Replacements at the Interface of a Roadblock/LC7 Minibinder

The surface covered by the binder is a strand of the target together with parts of the two helices beside it. The target is a Roadblock/LC7 family protein from the TACK group, and the sequence shown may be one domain of it. The binder is a 79-residue minibinder.

Target sequence: MSVTQNVNENEEKLLNMILGEIPSSRVAIICDHEGNILWNSIRDNTTSYLTVDETKESLKRSIESWEKRDVLSEKIGKGKYAIVAYDKIKRITVPLPNNHLLFVSLEGEEFGNIQNIMTIVNWVEENMPL
Starting binder sequence: DDRIRYVQYNPKKGKFYAYRKKDGKWEKLTIKGVPEDMYLKGSDAIKEYYKKNPKDKSLKAIERYLQRLVDEDKRRRRQ

Predicted structure:
Amino acid sequence: MSVTQNVNENEEKLLNMILGEIPSSRVAIICDHEGNILWNSIRDNTTSYLTVDETKESLKRSIESWEKRDVLSEKIGKGKYAIVAYDKIKRITVPLPNNHLLFVSLEGEEFGNIQNIMTIVNWVEENMPL
Amino acid sequence: DDRIRYVQYNPKKGKFYAYRKKDGKWEKLTIKGVPEDMYLKGSDAIKEYYKKNPKDKSLKAIERYLQRLVDEDKRRRRQ
């Protein structure tokens, strides 16, 4: 079994764990470092606010922001996640070890769902090569 | 409870997935050959299926419904 096949299957599993274990998760996407969508996942009965093209543009902006954030990592450590909170949703982005980006849209006011996402991501990174 | 809970799409492979949890176990269906512009319609199609069939919990029935929509779309593109 090739390493490339395992990495692709493990990203599917990562998204399955997020959507399956975090009820407030609405949308979860993994993209490459150029913003190309590799996995696009949506919870049932979720309204999509953005078109596919708007989503791709947003992912590109997130990637560019993470490249700029990475400059600080030599001083304060690796960036773990970034959150933008709106009245109705929170959007979290998480850089992955394979130079991909995880994006999750969450509903609700609770901060615990962010911790739950990072618990899943950390577990996957330790137990399933990305 | 036994309904589809979320969907996933892999644009590179053109594969659409839908997942449900039944009796504590996750189950999935897979539809191949789904173009990116149909992906969101697939989620809406599942909603519509449940409106018309509120008590139907069969993955096979939903799979056949979705496959028919993909096949109809392919016919429209040829015309």

On the target, the strand runs from Leu38 to Arg43, one helix contributes residues from Asn8 to Gly20, and the other contributes Val52 and Lys56. In the starting model, the binder's first strand lies along the target strand, with backbone hydrogen bonds from binder Arg5, Val7 and Tyr9 to target Asp44, Ile42 and Asn40. Binder Tyr6, Tyr19 and Lys28 reach the first target helix, where Lys28 forms a salt bridge with target Glu12. The binder's own first helix covers the other end of the site.

Every verdict below rests on a computed interface score, and the structures are models too; nothing here is measured, and whether any design really binds is unknown. Each trial is compared with the parent sequence, meaning the best design at that point.

1. Q: Binder position 11 sits in the loop after the first strand. What does P11Y do there? A: It is far superior by the score, and Tyr11 joins the parent sequence. Pro11 touches target Ile37 and Leu38. Tyr11 keeps both, adds target Trp39 and Asn40, and gains a backbone hydrogen bond with Leu38. The larger aromatic side chain probably explains the wider contact, which outweighs the loss of Val7's packing against target Ile42.

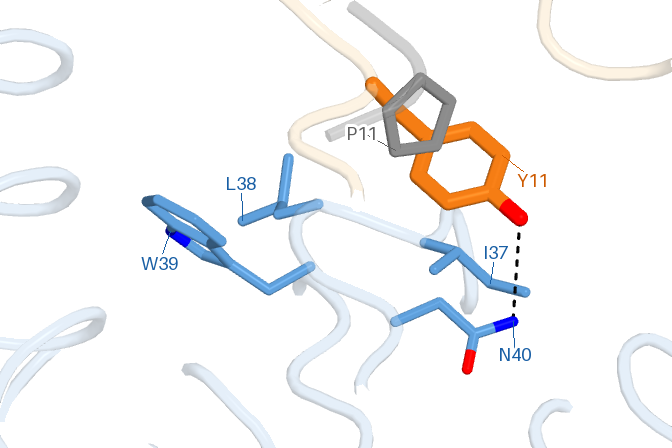
Close-up of P11Y, with the old side chain gray, the new one orange, and target residues Ile37, Leu38, Trp39 and Asn40 blue. Each close-up shows one of several predicted models, with close polar atoms joined by dashes; the text goes by what most predictions agree on, which may be fewer bonds.

2. Q: Position 40 lies on the binder's first helix. How does L40F compare? A: Predicted affinity is essentially unchanged, so Leu40 stays. Leu40 only grazes target Ile42 and Val52, while the larger Phe40 rests firmly against both. In the same model, however, Tyr11 loses its packing on target Trp39, and the two changes may offset each other.

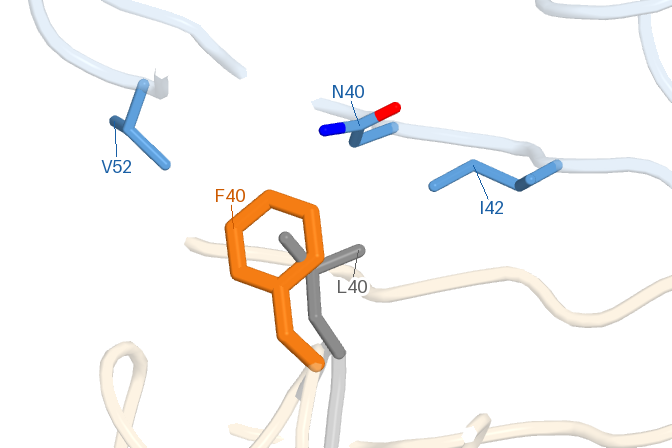
Close-up of L40F with target residues Asn40, Ile42 and Val52.

3. Q: Position 8 is in the middle of the binder's first strand. What follows from Q8R? A: Predicted binding is much weaker, and Gln8 is kept. Gln8 hydrogen-bonds to target Asn16 and Ser41 and packs against Ser41. With Arg8 the model gives no reliable placement, so there are no new contacts to compare. A likely reason is that a longer, charged side chain suits this spot poorly.

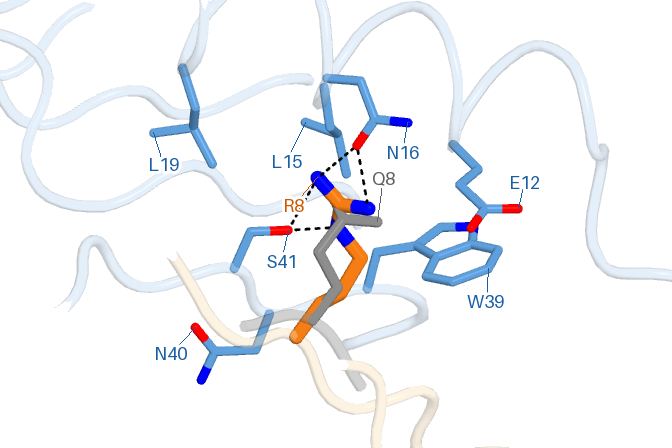
Close-up of Q8R with target residues Glu12, Leu15, Asn16, Leu19, Trp39, Asn40 and Ser41.

4. Q: Position 4 comes just before the first strand. What is the effect of I4V? A: It is predicted to bind more tightly, by a plain margin, and Val4 enters the parent sequence. Ile4 and Val4 alike make only marginal contact with target Asp44, and binder Lys12 loses its packing on target Leu38. The contacts do not explain the gain.

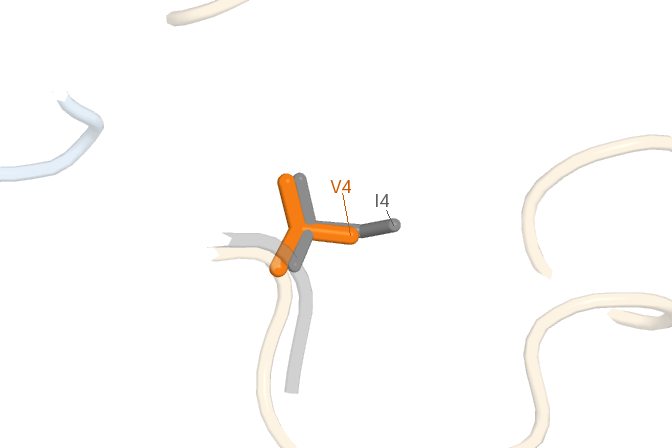
Close-up of I4V, where no target residue is close enough to be drawn.

5. Q: Position 10 is at the end of the first strand. Can it take N10Y? A: There is a large predicted loss, and Asn10 remains. Asn10 hydrogen-bonds to target Asn8 and packs on target Trp39. No dependable position emerges for Tyr10, perhaps because its side chain is much bulkier than the one it replaces.

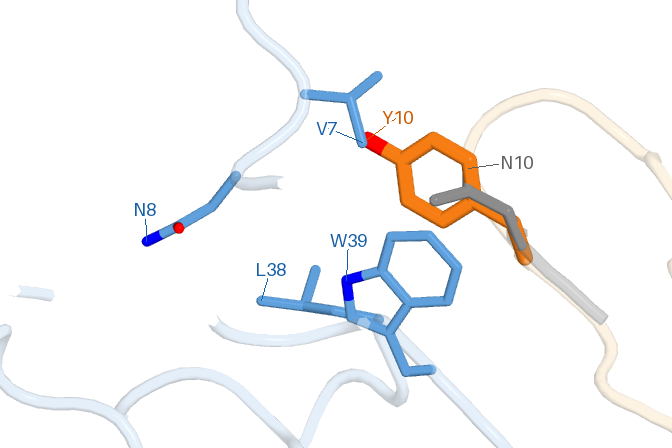
Close-up of N10Y with target residues Val7, Asn8, Leu38 and Trp39.

6. Q: The parent sequence now carries Val4 as well as Tyr11. What happens if the loop goes back to proline, Y11P? A: Predicted affinity is far lower, so Tyr11 stays. Tyr11 packs on target Ile37, Leu38 and Asn40 and shares a backbone hydrogen bond with Leu38. Pro11 keeps only Ile37 and Leu38, without that bond. The smaller side chain, lacking an aromatic ring, probably covers too little here.

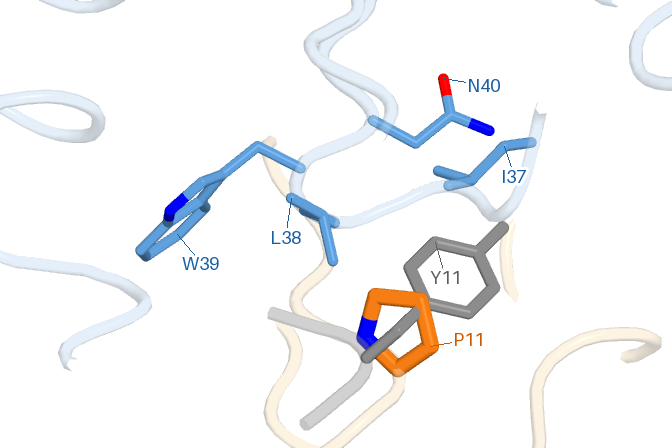
Close-up of Y11P with target residues Ile37, Leu38, Trp39 and Asn40.

7. Q: Position 7 is on the first strand, beside target Ile42. How does V7I fare? A: By the score it is far inferior, and Val7 is retained. The backbone hydrogen bond with target Ile42 is present before and after. What disappears is a neighbor's contact, the hydrogen bond from binder Asn10 to target Asn8. That one loss hardly accounts for so large a drop, so the cause stays open.

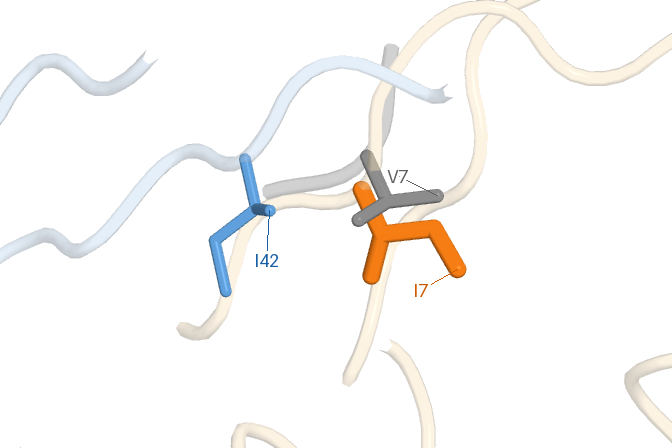
Close-up of V7I with target residue Ile42.

8. Q: What if the same position takes a longer, unbranched side chain, V7M? A: The score barely separates it from the parent sequence, which keeps Val7. Met7 preserves the backbone hydrogen bond with target Ile42, and binder Lys12 regains packing on target Leu38. Since Met is also larger than Val, size alone does not explain the result for Ile7.

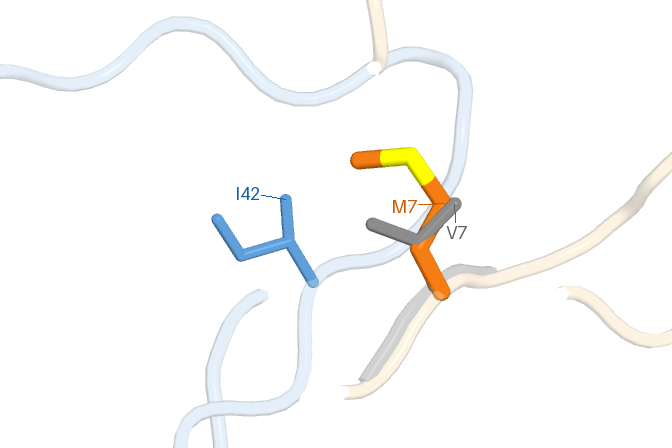
Close-up of V7M with target residue Ile42.

9. Q: Position 5 opens the first strand. What does R5G change? A: Predicted binding is much weaker, and Arg5 stays. Gly5 still forms the backbone hydrogen bond with target Asp44, but binder Asn10 loses its hydrogen bond to target Asn8. Glycine has no side chain and is more flexible, which may leave the strand less well held; the contacts themselves do not settle the matter.

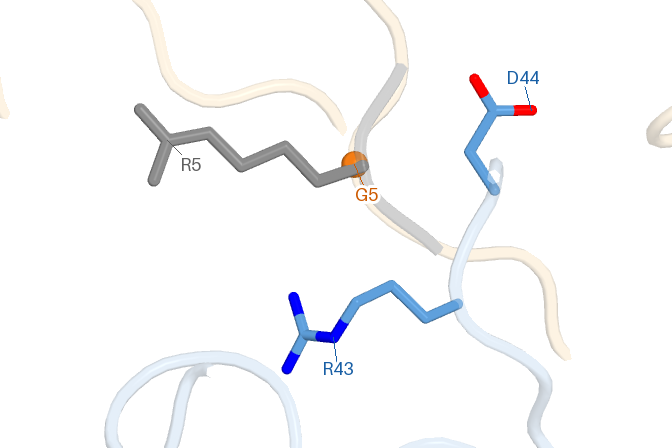
Close-up of R5G with target residues Arg43 and Asp44.

10. Q: Position 13 is in the loop between the first two strands. Does it accept K13P? A: It is predicted to bind far more weakly, and Lys13 is kept. Lys13 has only a marginal contact with target Asn8, so little is lost directly. The model cannot place Pro13 with confidence. Proline's rigid ring may disturb the loop, though this is an inference.

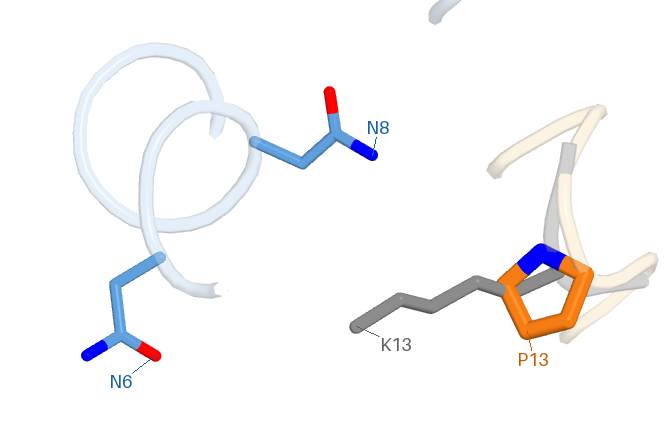
Close-up of K13P with target residues Asn6 and Asn8.

11. Q: Position 8 has so far been tried with a charged side chain. What about a nonpolar one, Q8I? A: This brings a plain predicted loss, and Gln8 remains. Ile8 packs on target Leu15, Asn16, Trp39 and Ser41, more residues than Gln8 does, but the hydrogen bonds to Asn16 and Ser41 are gone. Some neighboring contacts are gained and others lost. Probably a nonpolar side chain cannot replace the polar pairing.

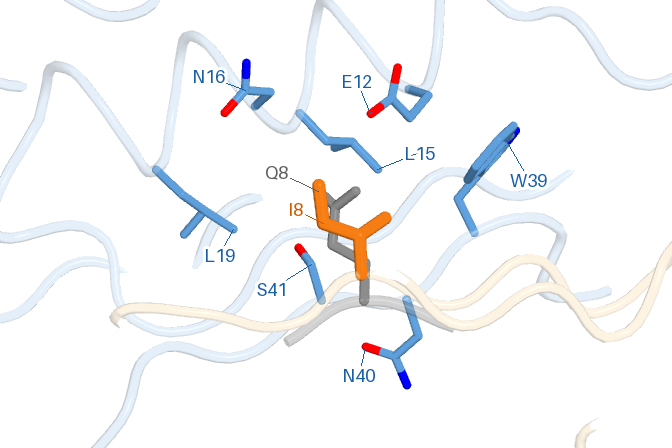
Close-up of Q8I with target residues Glu12, Leu15, Asn16, Leu19, Trp39, Asn40 and Ser41.

12. Q: Position 6, on the first strand, faces the first target helix. What does Y6D do? A: Predicted affinity falls sharply, and Tyr6 stays in place. Tyr6 hydrogen-bonds to target Asn16 and packs on Asn16 and Leu19. Asp6 has no trustworthy placement. A small, charged side chain is likely a poor substitute for an aromatic ring beside a leucine.

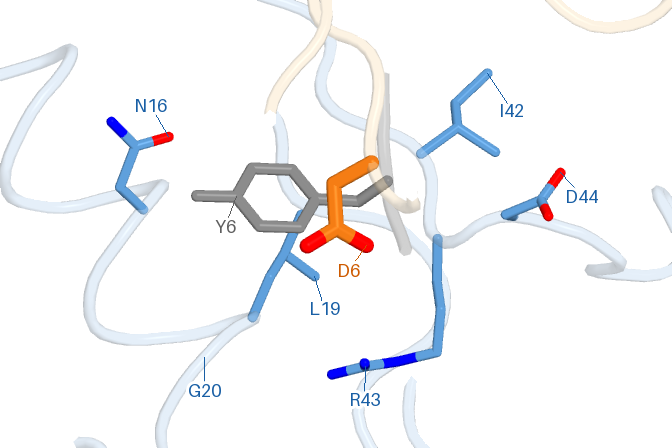
Close-up of Y6D with target residues Asn16, Leu19, Gly20, Ile42, Arg43 and Asp44.

13. Q: Position 39 is on the binder's first helix. What is the result of Y39F, which removes only a hydroxyl group? A: It is superior by the score, by a plain margin, and Phe39 joins the parent sequence. Tyr39 hydrogen-bonds to the backbone of target Asn40; Phe39 gives that up but still packs on Asn40 and Ile42. Perhaps the less polar ring suits Ile42 better, and the hydrogen bond is worth little here.

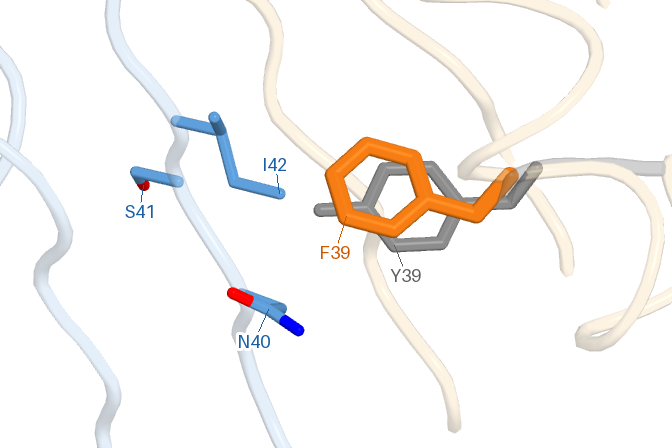
Close-up of Y39F with target residues Asn40, Ser41 and Ile42.

14. Q: With Phe39 in the parent sequence, how does Y11P compare? A: Predicted binding is plainly weaker, and Tyr11 is kept. Pro11 loses contact with target Trp39 and Asn40 and the backbone hydrogen bond with Leu38. Binder Phe39, Leu40 and Lys47 pick up packing on target Ser41, Ser48 and Asp44, which evidently does not compensate. As before, the smaller side chain probably covers too little.

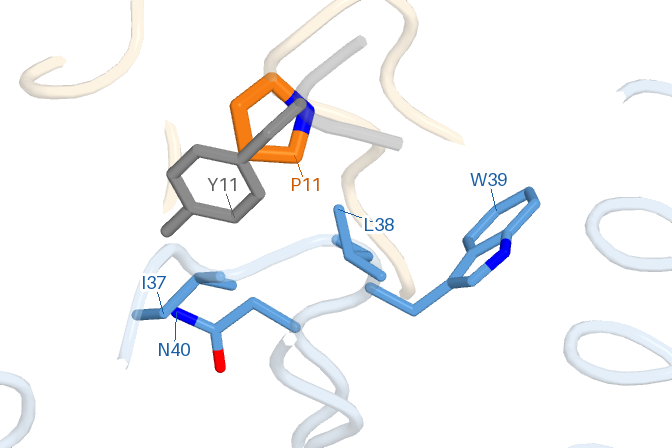
Close-up of Y11P with target residues Ile37, Leu38, Trp39 and Asn40.

15. Q: Position 19 is on the binder's second strand, near the first target helix. What does Y19E do? A: The predicted loss is large, and Tyr19 remains. Tyr19 hydrogen-bonds to target Glu12 and packs on target Asn16. Glu19 is not placed reliably. Its negative charge would sit near that of Glu12, and repulsion is a likely reason.

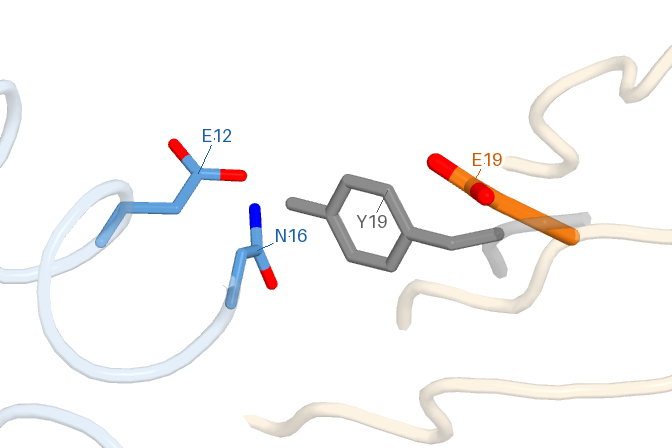
Close-up of Y19E with target residues Glu12 and Asn16.

16. Q: Position 36 is at the start of the binder's first helix. What does the shorter acid in E36D change? A: Hardly anything by the score, so Glu36 stays. Glu36 touches target Lys56 only lightly, and Asp36 makes no lasting contact with the target. With so little contact to lose, an even result is unsurprising.

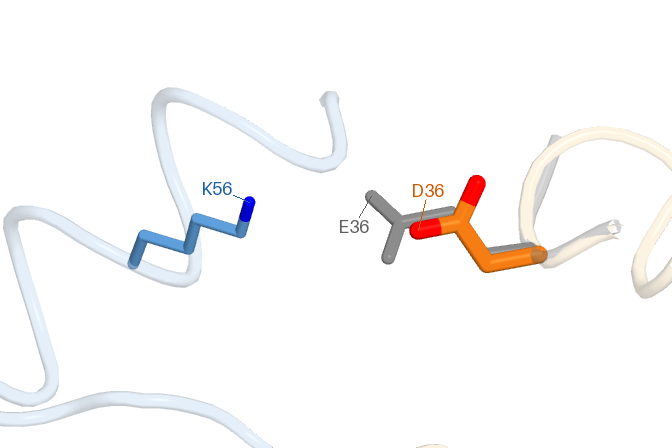
Close-up of E36D with target residue Lys56.

17. Q: Does Q8R behave differently now that Val4 and Phe39 are in the parent sequence? A: No; it is again far inferior by the score, and Gln8 is kept. This time Arg8 is placed, retaining the hydrogen bonds to target Asn16 and Ser41 and packing on Leu15, Trp39 and Ser41. Tyr11 loses its packing on Trp39. The listed contacts do not explain so large a loss, though the added charge and size may contribute.

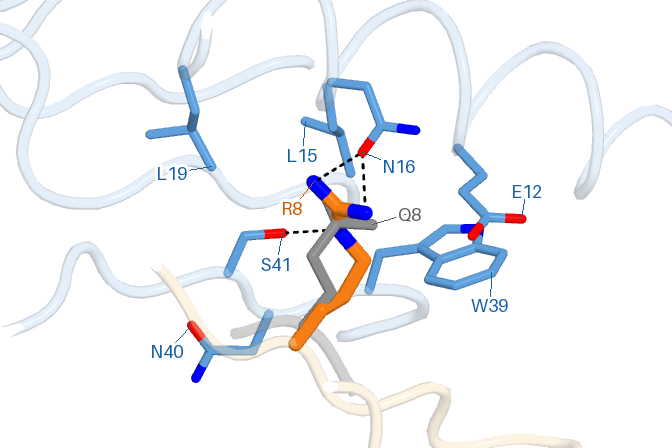
Close-up of Q8R with target residues Glu12, Leu15, Asn16, Leu19, Trp39, Asn40 and Ser41.

The best design overall carries P11Y/I4V/Y39F and is far superior to the starting design by the score.

Final binder sequence: DDRVRYVQYNYKKGKFYAYRKKDGKWEKLTIKGVPEDMFLKGSDAIKEYYKKNPKDKSLKAIERYLQRLVDEDKRRRRQ

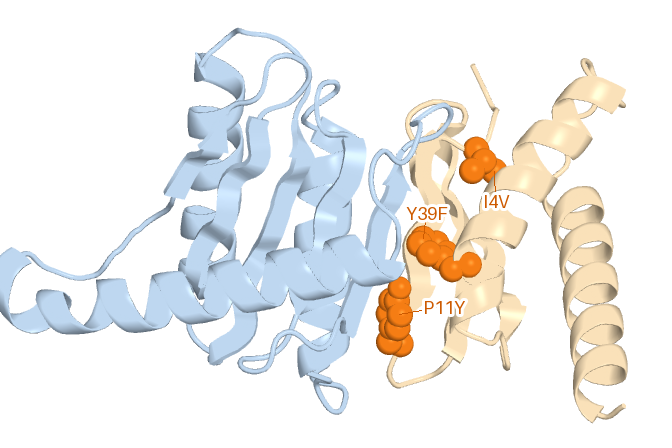
The whole final complex, with the target pale blue, the binder pale orange, and the side chains that differ from the start shown as orange spheres.

What does this target want from a binder? The predictions favor a strand laid along the target's own, with backbone hydrogen bonds from positions 5, 7, 9 and 11. Position 11 wants a large aromatic side chain: tyrosine outscores proline in every comparison. Position 8 favors uncharged, polar glutamine over both arginine and isoleucine. Tyrosine suits positions 6 and 19 beside the first target helix, where the acids tried score far worse; near target Glu12, added negative charge is best avoided. Lys28 offers that glutamate a positive partner, though no replacement tests it.

Position 39 favors a phenylalanine ring over tyrosine, and position 10 favors asparagine over bulky tyrosine. Position 7 accepts valine or methionine but not isoleucine, and position 4 prefers valine to isoleucine, both for reasons the contacts leave unclear. Glycine at position 5 and proline at position 13 are also best avoided. Positions 36 and 40 tolerate the similar side chains tried. More contact is not a sufficient guide: isoleucine and arginine at position 8 both touch more of the target, yet score worse.